# Reading a minibinder's interface one substitution at a time

The target is a Cupin type-1 domain-containing protein from Bacteria.

Target sequence: MNSLPGVDRTIKVVDIGPENFAIGVIHRGASAAAGGGGAAARGAGAGGGAGRGAGAGTAAAPAAPCGEQSTAPPSGSTPGMIAHDQQTEGYLIISGGGTLVTGGKIVNGRKSAPEAEVTRVLNGPSCSGPAVGADVVKRVVKTGDIIIIPAGVPHGWTDIGDHVDYLSFRPSARVLEAGYTNPALKK

Starting binder, a 64-residue minibinder: LSNRPGGKPMISKPSLDGDRIAIDVVQYPNPDDPNLTDYEVEFILRRADDPDFEKRVPLEFTLR

The predicted pose of the binder on its target:
């Protein structure tokens, strides 16, 4: 994939027998360049192609609610989180670093648009919003680190000084058929 | 993977599924733009229920 920055995408899907295995490449720019308001304004997968797809494209129709609902604004929440309903993923950090945030429960979330490109080709059905709870963990990650994010676990990024690049691998992909190769992938 | 000079290799075996996923990454400076990095990556996938299964998945891409 010869794309310049900010592309979150599934780049190859292979058949491994009982299931498909999907591999994505993600680049995230510095947090100050993320457009303010944290990753929630662009989704937890924000920064790469997902801004209009992560719910912005459904702003013309109300996005379905998800997560816990509360009439009071959450205090002490971590904004910009996303949880994928059906996809466990691993990250391998290949360049740069930042603070990865995992855990908690999303409050007053909005469901990903089923028609959005990022939903169809990367994340599947997902819930985005602020997360709360004592089990929210912030962890500085760097090149060589591996992070496993089970399905349903909120996650997001903060404090990216310059960039972070990582491979996303999903042992039970649901969004594309085996044999898919992104046409931008460098051969 | 290629034998292109100047590569910086990294090998990872994620604990998801034990030793069934291995990831080889080699980084190269891009010769045309110093802000770009070329990657050669290979996933090596195995199954616990079939010890003869192995699938190698090569990838190449360039990132800023």
């Amino acid at each position: 994939m010869n794309s310049l920055p900010g592309v979150d995408r599934t780049i190859k899907v292979v058949d491994i027998g009982p299931e498909n295995f999907a591999i994505g490449v993600i680049h995230r720019g510095a947090s100050a360049a993320a457009g303010g308001g944290g990753a929630a304004a662009r989704g937890a997968g924000a920064g790469g192609g997902a801004g209009r797809g992560a719910g912005a494209g459904t702003a013309a129709a109300p996005a379905a609610p998800c997560g816990e609902q509360s009439t009071a604004p959450p205090s002490g929440s971590t904004p910009g989180m996303i949880a994928h309903d059906q996809q466990t993923e691993g990250y391998l950090i290949i360049s740069g670093g930042g603070t990865l945030v995992t855990g908690g429960k999303i409050v007053n979330g909005r469901k990903s648009a089923p028609e959005a490109e990022v939903t169809r080709v990367l994340n599947g059905p997902s819930c985005s919003g602020p997360a709360v709870g004592a089990d929210v963990v912030k962890r500085v990650v760097k090149t060589g680190d591996i992070i496993i994010i089970p399905a349903g676990v909120p996650h997001g990024w903060t404090d990216i000084g310059d960039h972070v690049d990582y491979l996303s691998f999903r042992p039970s992909a649901r969004v594309l058929e085996a044999g898919y190769t992104n046409p931008a992938l460098k051969k | 993977l290629s034998n292109r000079p100047g590569g910086k290799p990294m090998i990872s075996k994620p604990s998801l599924d034990g030793d069934r996923i291995a990831i080889d990454v080699v980084q190269y400076p891009n010769p045309d733009d110093p802000n770009l990095t070329d990657y050669e990556v290979e996933f090596i996938l195995r199954r616990a229920d079939d010890p003869d299964f192995e699938k190698r998945v090569p990838l190449e891409f360039t990132l800023r």

Every structure and every binding change described here is a computational model's prediction, not an experimental observation.

## Trial 1: L36V and F61W

The first trial paired L to V at position 36 with F to W at position 61. For the target, the pair was predicted to be strongly unfavorable, and the baseline stayed as it was. In the starting design, the binder's F61 sat on strand 4 and packed against the target's M1, V25, I94 and L167. L36, in a loop, had no steady contact with the target. The model could not place the double variant reliably, so there were no new contacts to compare. Tryptophan is also aromatic but larger, and it may have been too big for the space F61 filled. With two changes made together, that remained a guess.

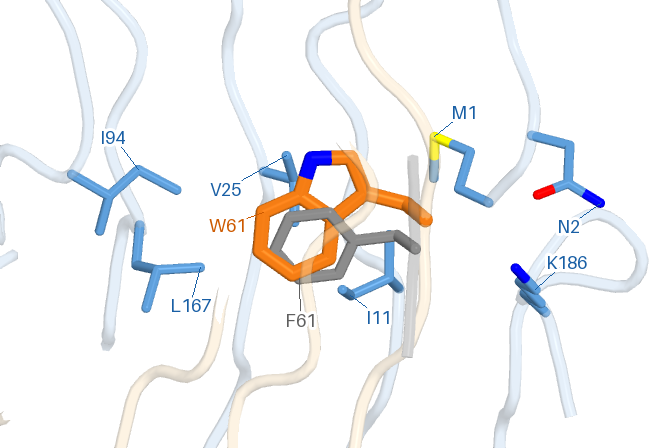
F61W laid onto the earlier design's pose, with the old side chain in gray, the new one in orange and target residues including V25, I94 and L167 in blue. These views use one predicted model apiece and draw its polar contacts as dashes; the description keeps to bonds found in a majority of the models.

## Trial 2: F61N

Next came F to N at position 61, alone. The predicted affinity it conferred trailed far behind that of the baseline, which was kept. The residue being replaced was the same strand 4 phenylalanine, packed among the target's M1, V25, I94 and L167. Asparagine is smaller and polar, and no dependable pose came back for it. The likely reason is that a polar amide was a poor substitute for an aromatic ring among mostly hydrophobic neighbors. Here nothing else had changed, so the loss belonged to position 61.

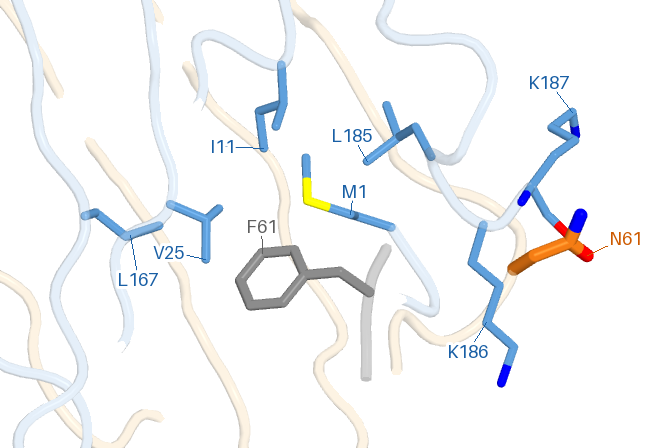
F61N laid onto the earlier design's pose, near the target's M1, V25, L167 and L185.

## Trial 3: L59Y and L63A

This trial stayed on strand 4, with L to Y at position 59 and L to A at position 63. Set against the baseline, the pair underperformed it by a wide margin in the model, and neither change was carried forward. The binder's L59 had packed on the target's I11, K12 and I23, while L63 had packed on V25 and D165. The variant's placement was too uncertain to show what replaced those contacts. Tyrosine is bulkier and more polar than leucine, and alanine is much smaller, so a poorer fit at either site could have contributed. The trial could not say which mattered more.

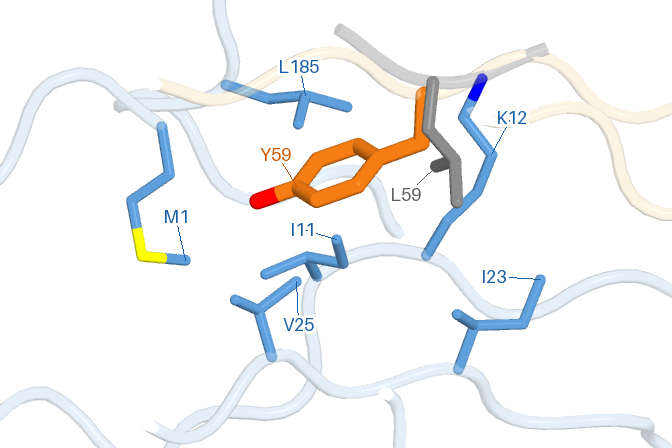
L59Y laid onto the earlier design's pose, near the target's I11, K12, I23 and V25.

## Trial 4: F43L and L63P

Here F to L at position 43, on strand 3, was combined with L to P at position 63. The double mutant was classed as strongly affinity-reducing by prediction, so the baseline held. F43 had one of the richest sets of contacts in the binder, packing on the target's F21, I23, L167 and F169. L63 again brought its contacts with V25 and D165. Leucine keeps the hydrophobic character of phenylalanine but loses the aromatic ring, and proline is often disruptive within a strand. Either could have hurt. The model gave no trustworthy arrangement from which to separate them.

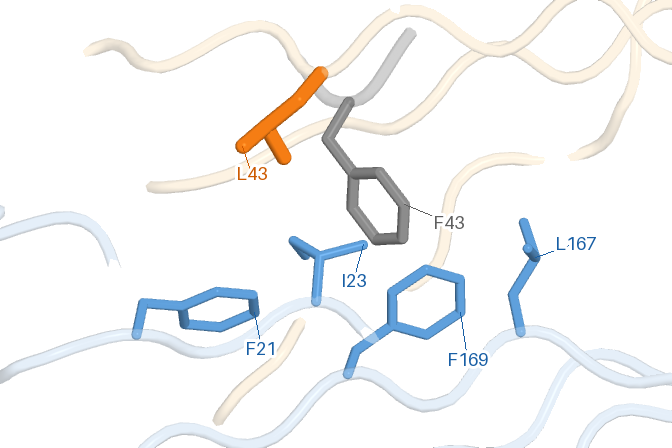
F43L near the target's F21, I23, L167 and F169.

## Trial 5: L45I and K55Y

The fifth trial joined L to I at position 45 on strand 3 with K to Y at position 55 on strand 4. With both in place, the binder appeared to match the baseline in predicted binding, and the baseline was left unchanged. L45 had packed on the target's F21; I45 kept that contact and added I16. K55 had used its side chain to hydrogen-bond to the backbone of the target's D15, whereas Y55 packed on V14 instead.

Other contacts shifted too. The binder's R47 gained packing on I16, but L16 lost I148, F43 lost F21 and V57 lost V14. The new hydrophobic contacts may have offset the lost ones and the missing hydrogen bond.

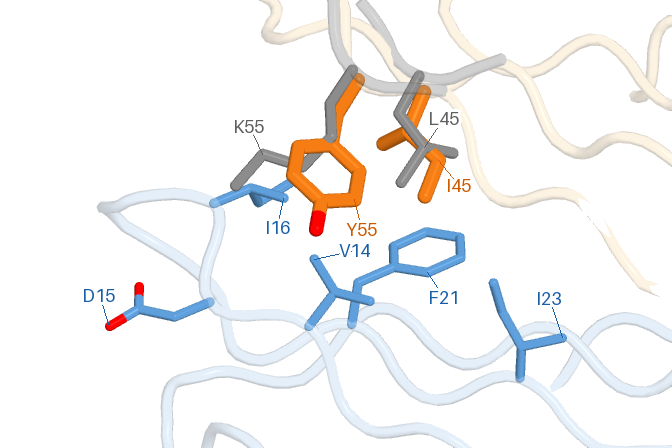
L45I and K55Y near the target's V14, D15, I16, F21 and I23.

## Trial 6: D17L

Consider D to L at position 17, which was predicted to improve binding. It did so plainly, and D17L entered the baseline. This loop residue sat at the edge of the contact area. As aspartate it only grazed the target's P171; as leucine it made an equally marginal contact with F169. The contacts alone were too slight to account for the gain. One plausible reason is that an uncharged, hydrophobic side chain was better suited than an acid to a neighborhood containing proline and phenylalanine.

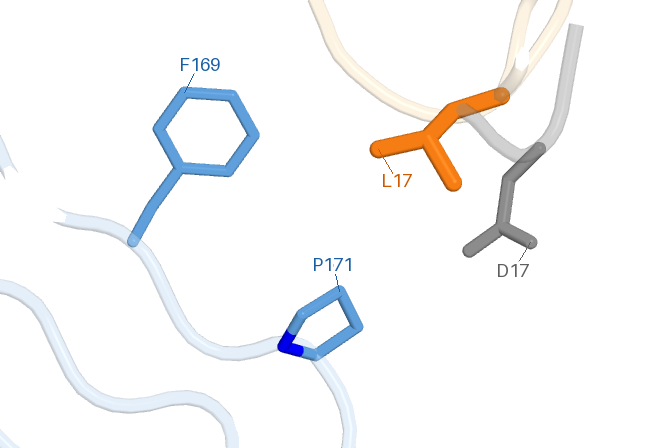
D17L near the target's F169 and P171.

## Trial 7: I23R and D38P

On the new baseline, I to R at position 23 was tried together with D to P at position 38. For the target, the combination was predicted to be strongly unfavorable, and both changes were dropped. The binder's I23, on strand 2, had packed on the target's L92 and F169. D38, on strand 3, had made only glancing contact with K186. No pose of the variant could be relied on. The likelier problem was arginine, which put a positive charge where a hydrophobic side chain had met leucine and phenylalanine. Still, proline at position 38 was never tested apart from it.

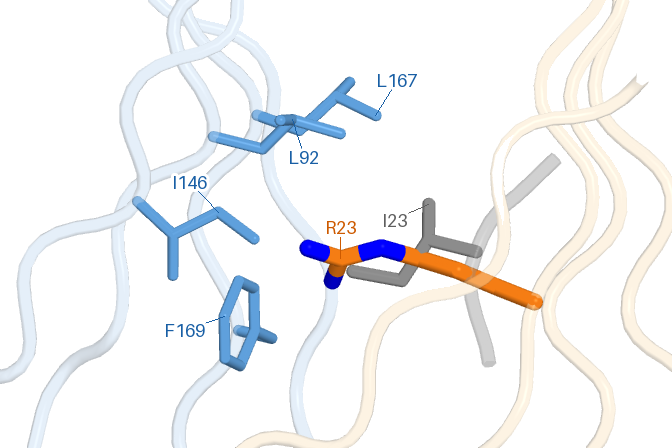
I23R near the target's L92, I146, L167 and F169.

## Trial 8: L16M and E60R

This trial changed L to M at position 16 on strand 1 and E to R at position 60 on strand 4. The predicted affinity of the pair equaled that of the baseline, to within a negligible difference, so the baseline remained in use. L16 had packed on the target's I148, and M16 made no lasting contact. E60 had packed on K186 and shared a backbone-to-backbone hydrogen bond with it. R60 kept the hydrogen bond but not the packing.

Swapping an acid for a base beside a target lysine might have been expected to hurt, since like charges repel. Yet the overall prediction barely moved, perhaps helped by new packing between the binder's L59 and the target's L185.

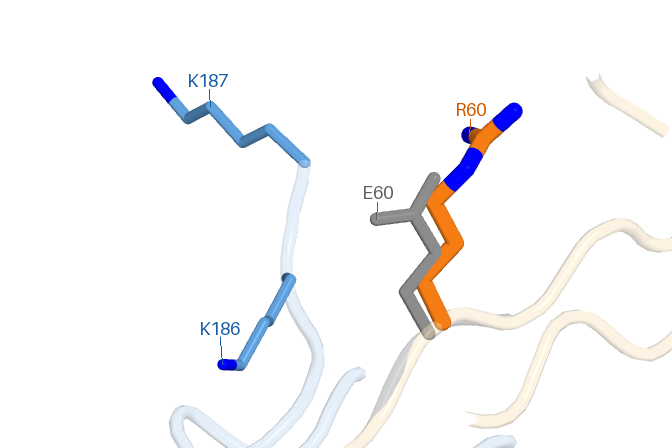
E60R near the target's K186 and K187.

## Trial 9: L59T and L63E

Positions 59 and 63 returned, now as L to T and L to E. Measured against the baseline, the pair underperformed it heavily by prediction, and the two leucines stayed. They had contacted the target's I11, K12 and I23 from position 59, and V25 and D165 from position 63. The model found no convincing placement for the variant. Threonine is smaller and more polar than leucine, while glutamate would have brought a negative charge toward the target's own acid, D165. Both changes looked ill suited, but their effects could not be divided.

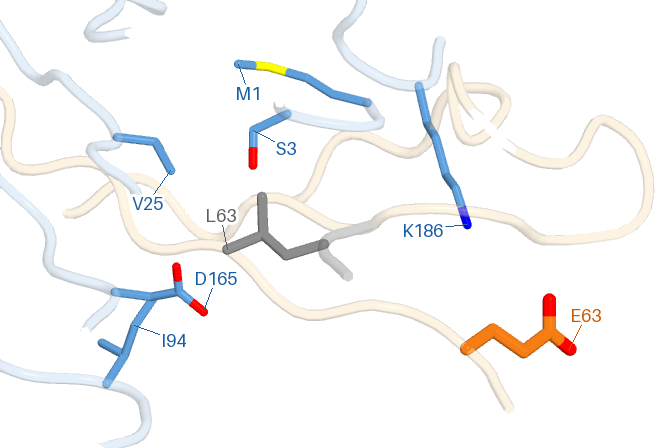
L63E laid onto the earlier design's pose, near the target's V25, I94, D165 and K186.

## Trial 10: Y39W

A single substitution followed, Y to W at position 39 on strand 3. The mutant was classed as affinity-neutral in the model, and Y39 was retained. The tyrosine had packed on the target's I94. Tryptophan kept that contact and reached S95 as well, while the binder's L16 picked up packing on F169. The extra contacts brought no predicted benefit. The result fits the idea that this position could hold a larger aromatic ring without penalty.

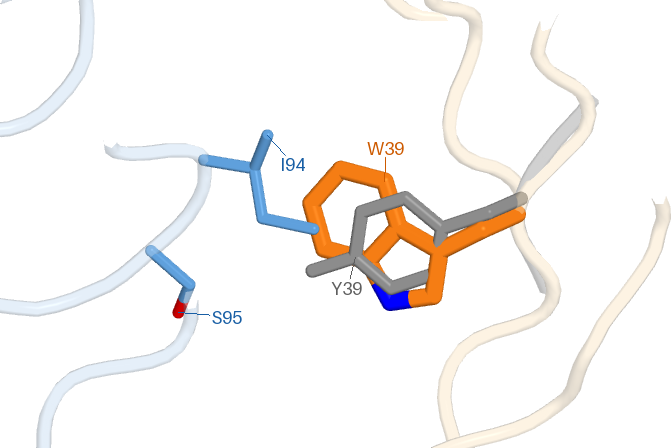
Y39W near the target's I94 and S95.

## Trial 11: T62L

Next was T to L at position 62, again on its own. With it in place, the binder appeared to fall far short of the baseline in predicted binding, and T62 was kept. That was a large effect for a strand 4 residue that only brushed the target's M1, N2, S3 and K186. Leucine is larger and more hydrophobic than threonine, but the variant had no reliable pose. The known contacts did not explain why this change cost so much.

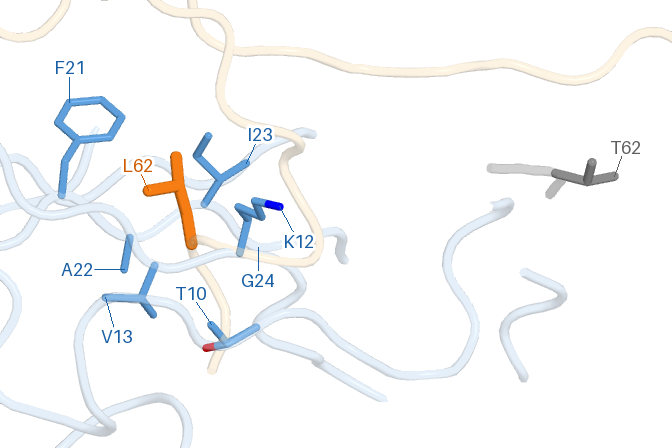
T62L laid onto the earlier design's pose, near the target's K12, V13, F21 and I23.

## Trial 12: P14L and Q27K

Consider P to L at position 14 with Q to K at position 27, a pair predicted to improve binding. The gain was plain, and both changes joined the baseline. On strand 1, L14 packed on the same target residues as P14 had, I146 and F169. On strand 2, the side chain of K27 kept the hydrogen bond that Q27 had made to the backbone of I94. Elsewhere, the binder's F61 gained packing on M1, and E60 lost its packing on K186.

With the direct contacts preserved, the source of the gain was unclear. Leucine generally suits a strand better than proline does, which may have helped, but the two changes were never separated.

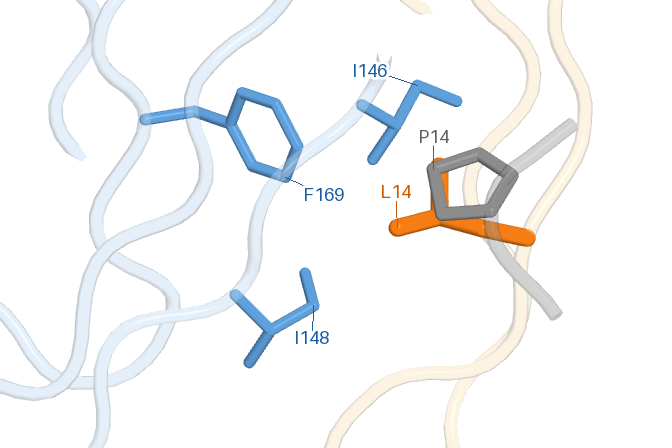
P14L near the target's I146, I148 and F169.

## Trial 13: Y39F

Position 39 came back with Y to F. For the target, this was predicted to be strongly unfavorable, so tyrosine stayed. F39 still packed on the target's I94 and even added T143, but the whole pose shifted. The binder's M10 and S12 both lost their packing on L92, and I21 exchanged F21 for I16. I23 gained F21, and R20 formed a salt bridge with the target's E19.

The substitution removed only a hydroxyl group, and Y39 had shown no hydrogen bond to the target. The local contacts therefore did not explain the size of the loss, though the lost packing on L92 may have been part of it.

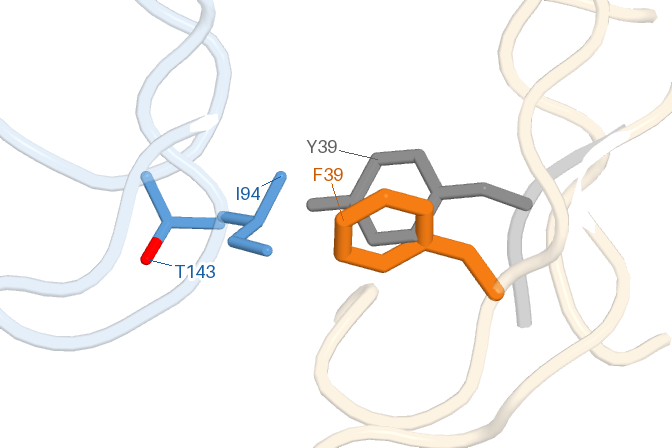
Y39F, with the old binder laid onto the new pose, near the target's I94 and T143.

## Trial 14: D19I and R64Q

This trial combined D to I at position 19 on strand 2 with R to Q at position 64 in the closing loop. The pair's predicted affinity exceeded that of the baseline by a plain margin, and both changes were carried forward. D19 had made no steady contact with the target, whereas I19 packed on I16. Position 64 merely skimmed D165 before and after. The binder's M10 also gained packing on G144. A hydrophobic side chain meeting the target's isoleucine is a sensible explanation, although R64Q could not be ruled out as a contributor.

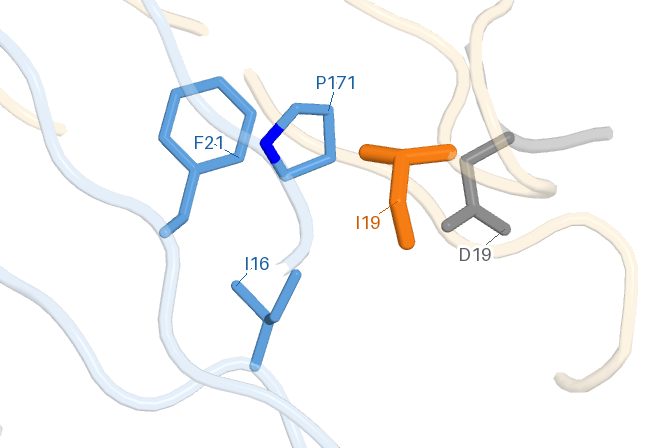
D19I near the target's I16, F21 and P171.

## Trial 15: L16H and F61P

Two earlier positions met here, with L to H at position 16 and F to P at position 61. Against the baseline, the pair underperformed it by a large predicted margin, and neither was adopted. In the current design, L16 packed on the target's T88, I148 and P171. F61 packed on I11, V25, I94, L167 and L185. The model could not settle the variant into a credible pose. Proline lacks the aromatic ring that F61 supplied, and histidine is more polar than leucine. The loss may have come from either or both.

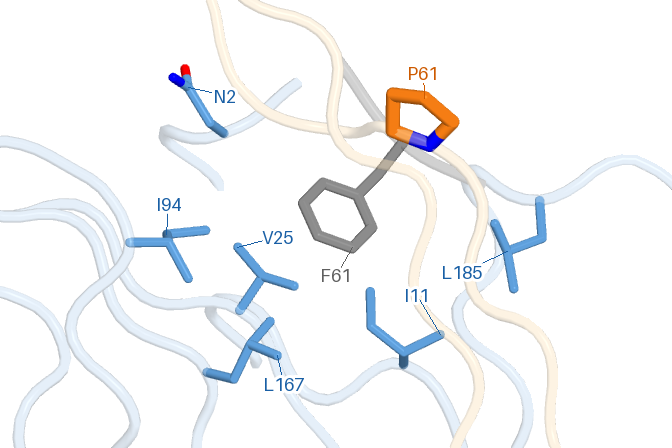
F61P near the target's I11, V25, I94, L167 and L185.

## Trial 16: L17D

This trial took position 17 back from L to D. The mutant was classed as affinity-neutral by prediction, and L17 stayed in the baseline. The leucine now packed on the target's T88 and P171; aspartate kept P171 and lost T88, while the binder's V57 gained packing on I23. The opposite change had looked helpful in the earlier design, so the benefit of leucine seemed to depend on the rest of the sequence. The contacts did not show why.

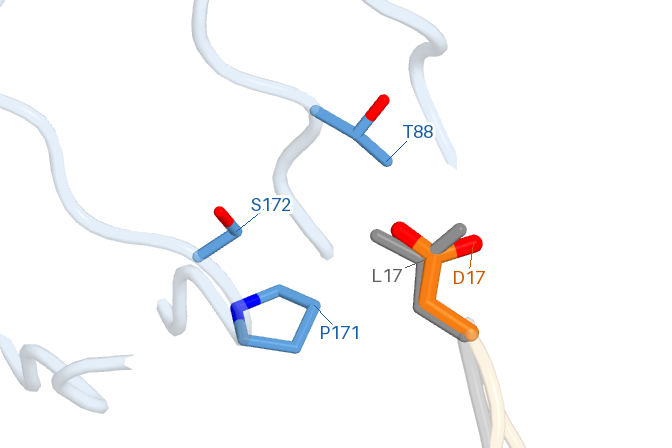
L17D near the target's T88, P171 and S172.

## Trial 17: S12D and K55L

Here S to D at position 12 on strand 1 accompanied K to L at position 55 on strand 4. With both in place, the binder appeared to fall far below the baseline in predicted binding, and the baseline was unchanged. S12 had packed on the target's L92, but D12 held no steady contact. L55 kept K55's packing on V14 and lost the side chain's hydrogen bond to the backbone of D15.

The binder's I11 gained L92 and I146, and V41 gained L167. Against that, M10 lost G144, L14 lost I146 and V57 lost K12. A negative charge beside a leucine was a reasonable suspect. Losing the bond to D15 seemed a weaker one, since K55Y had also lost it, in company with L45I, at no predicted cost.

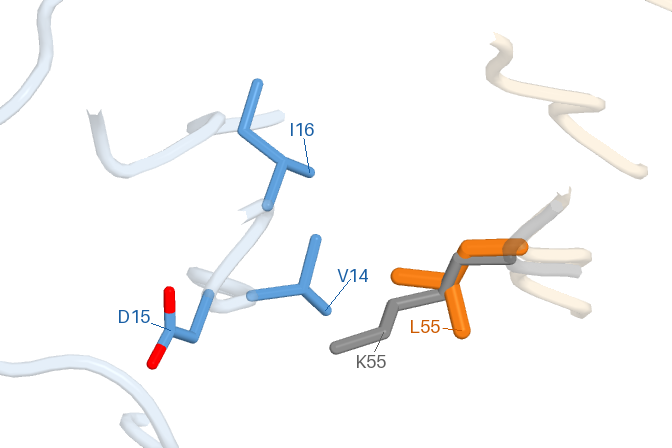
K55L near the target's V14, D15 and I16.

## The final design

The best design overall was the one that emerged from trial 14, carrying D17L, P14L, Q27K, D19I and R64Q. It was predicted to bind far better than the starting design, with a confidently modeled interface.

Final sequence: LSNRPGGKPMISKLSLLGIRIAIDVVKYPNPDDPNLTDYEVEFILRRADDPDFEKRVPLEFTLQ

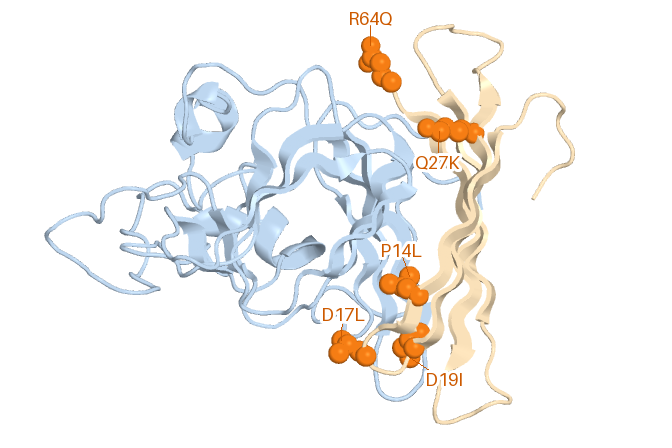
The whole final complex, with the target in pale blue, the binder in pale orange and the side chains that differ from the start as orange spheres.

## What this target wants from a binder

The predictions favor a largely hydrophobic face on the binder. F61 was its clearest anchor: asparagine alone was very costly there, and tryptophan and proline also failed, each with a partner change. The predictions also favor keeping phenylalanine at 43 and leucine at 59 and 63, though every test of those three was paired. Isoleucine at 23 suited the target's L92 and F169, and arginine appeared unsuitable.

At the edges, leucine at 14 and isoleucine at 19 were the favored choices, with some credit possibly due to their partners, Q27K and R64Q. Position 17 was less demanding, as leucine helped in one background and merely equaled aspartate in another. Position 39 favored tyrosine or tryptophan over phenylalanine, and position 62 favored threonine over leucine, both for reasons the contacts left open.

Polar side chains had a place where they met the target's backbone. Glutamine or lysine at 27 could bond to I94, and the unchanged R47 bonded to I16. K55 did the same with D15, though that bond may be dispensable.

What the predictions advise against is placing charge among the hydrophobic contacts, as in I23R, L63E and perhaps S12D, or trimming the large side chains on strand 4. Each of those charged changes had a partner, so the caution is a strong suspicion, not a settled rule.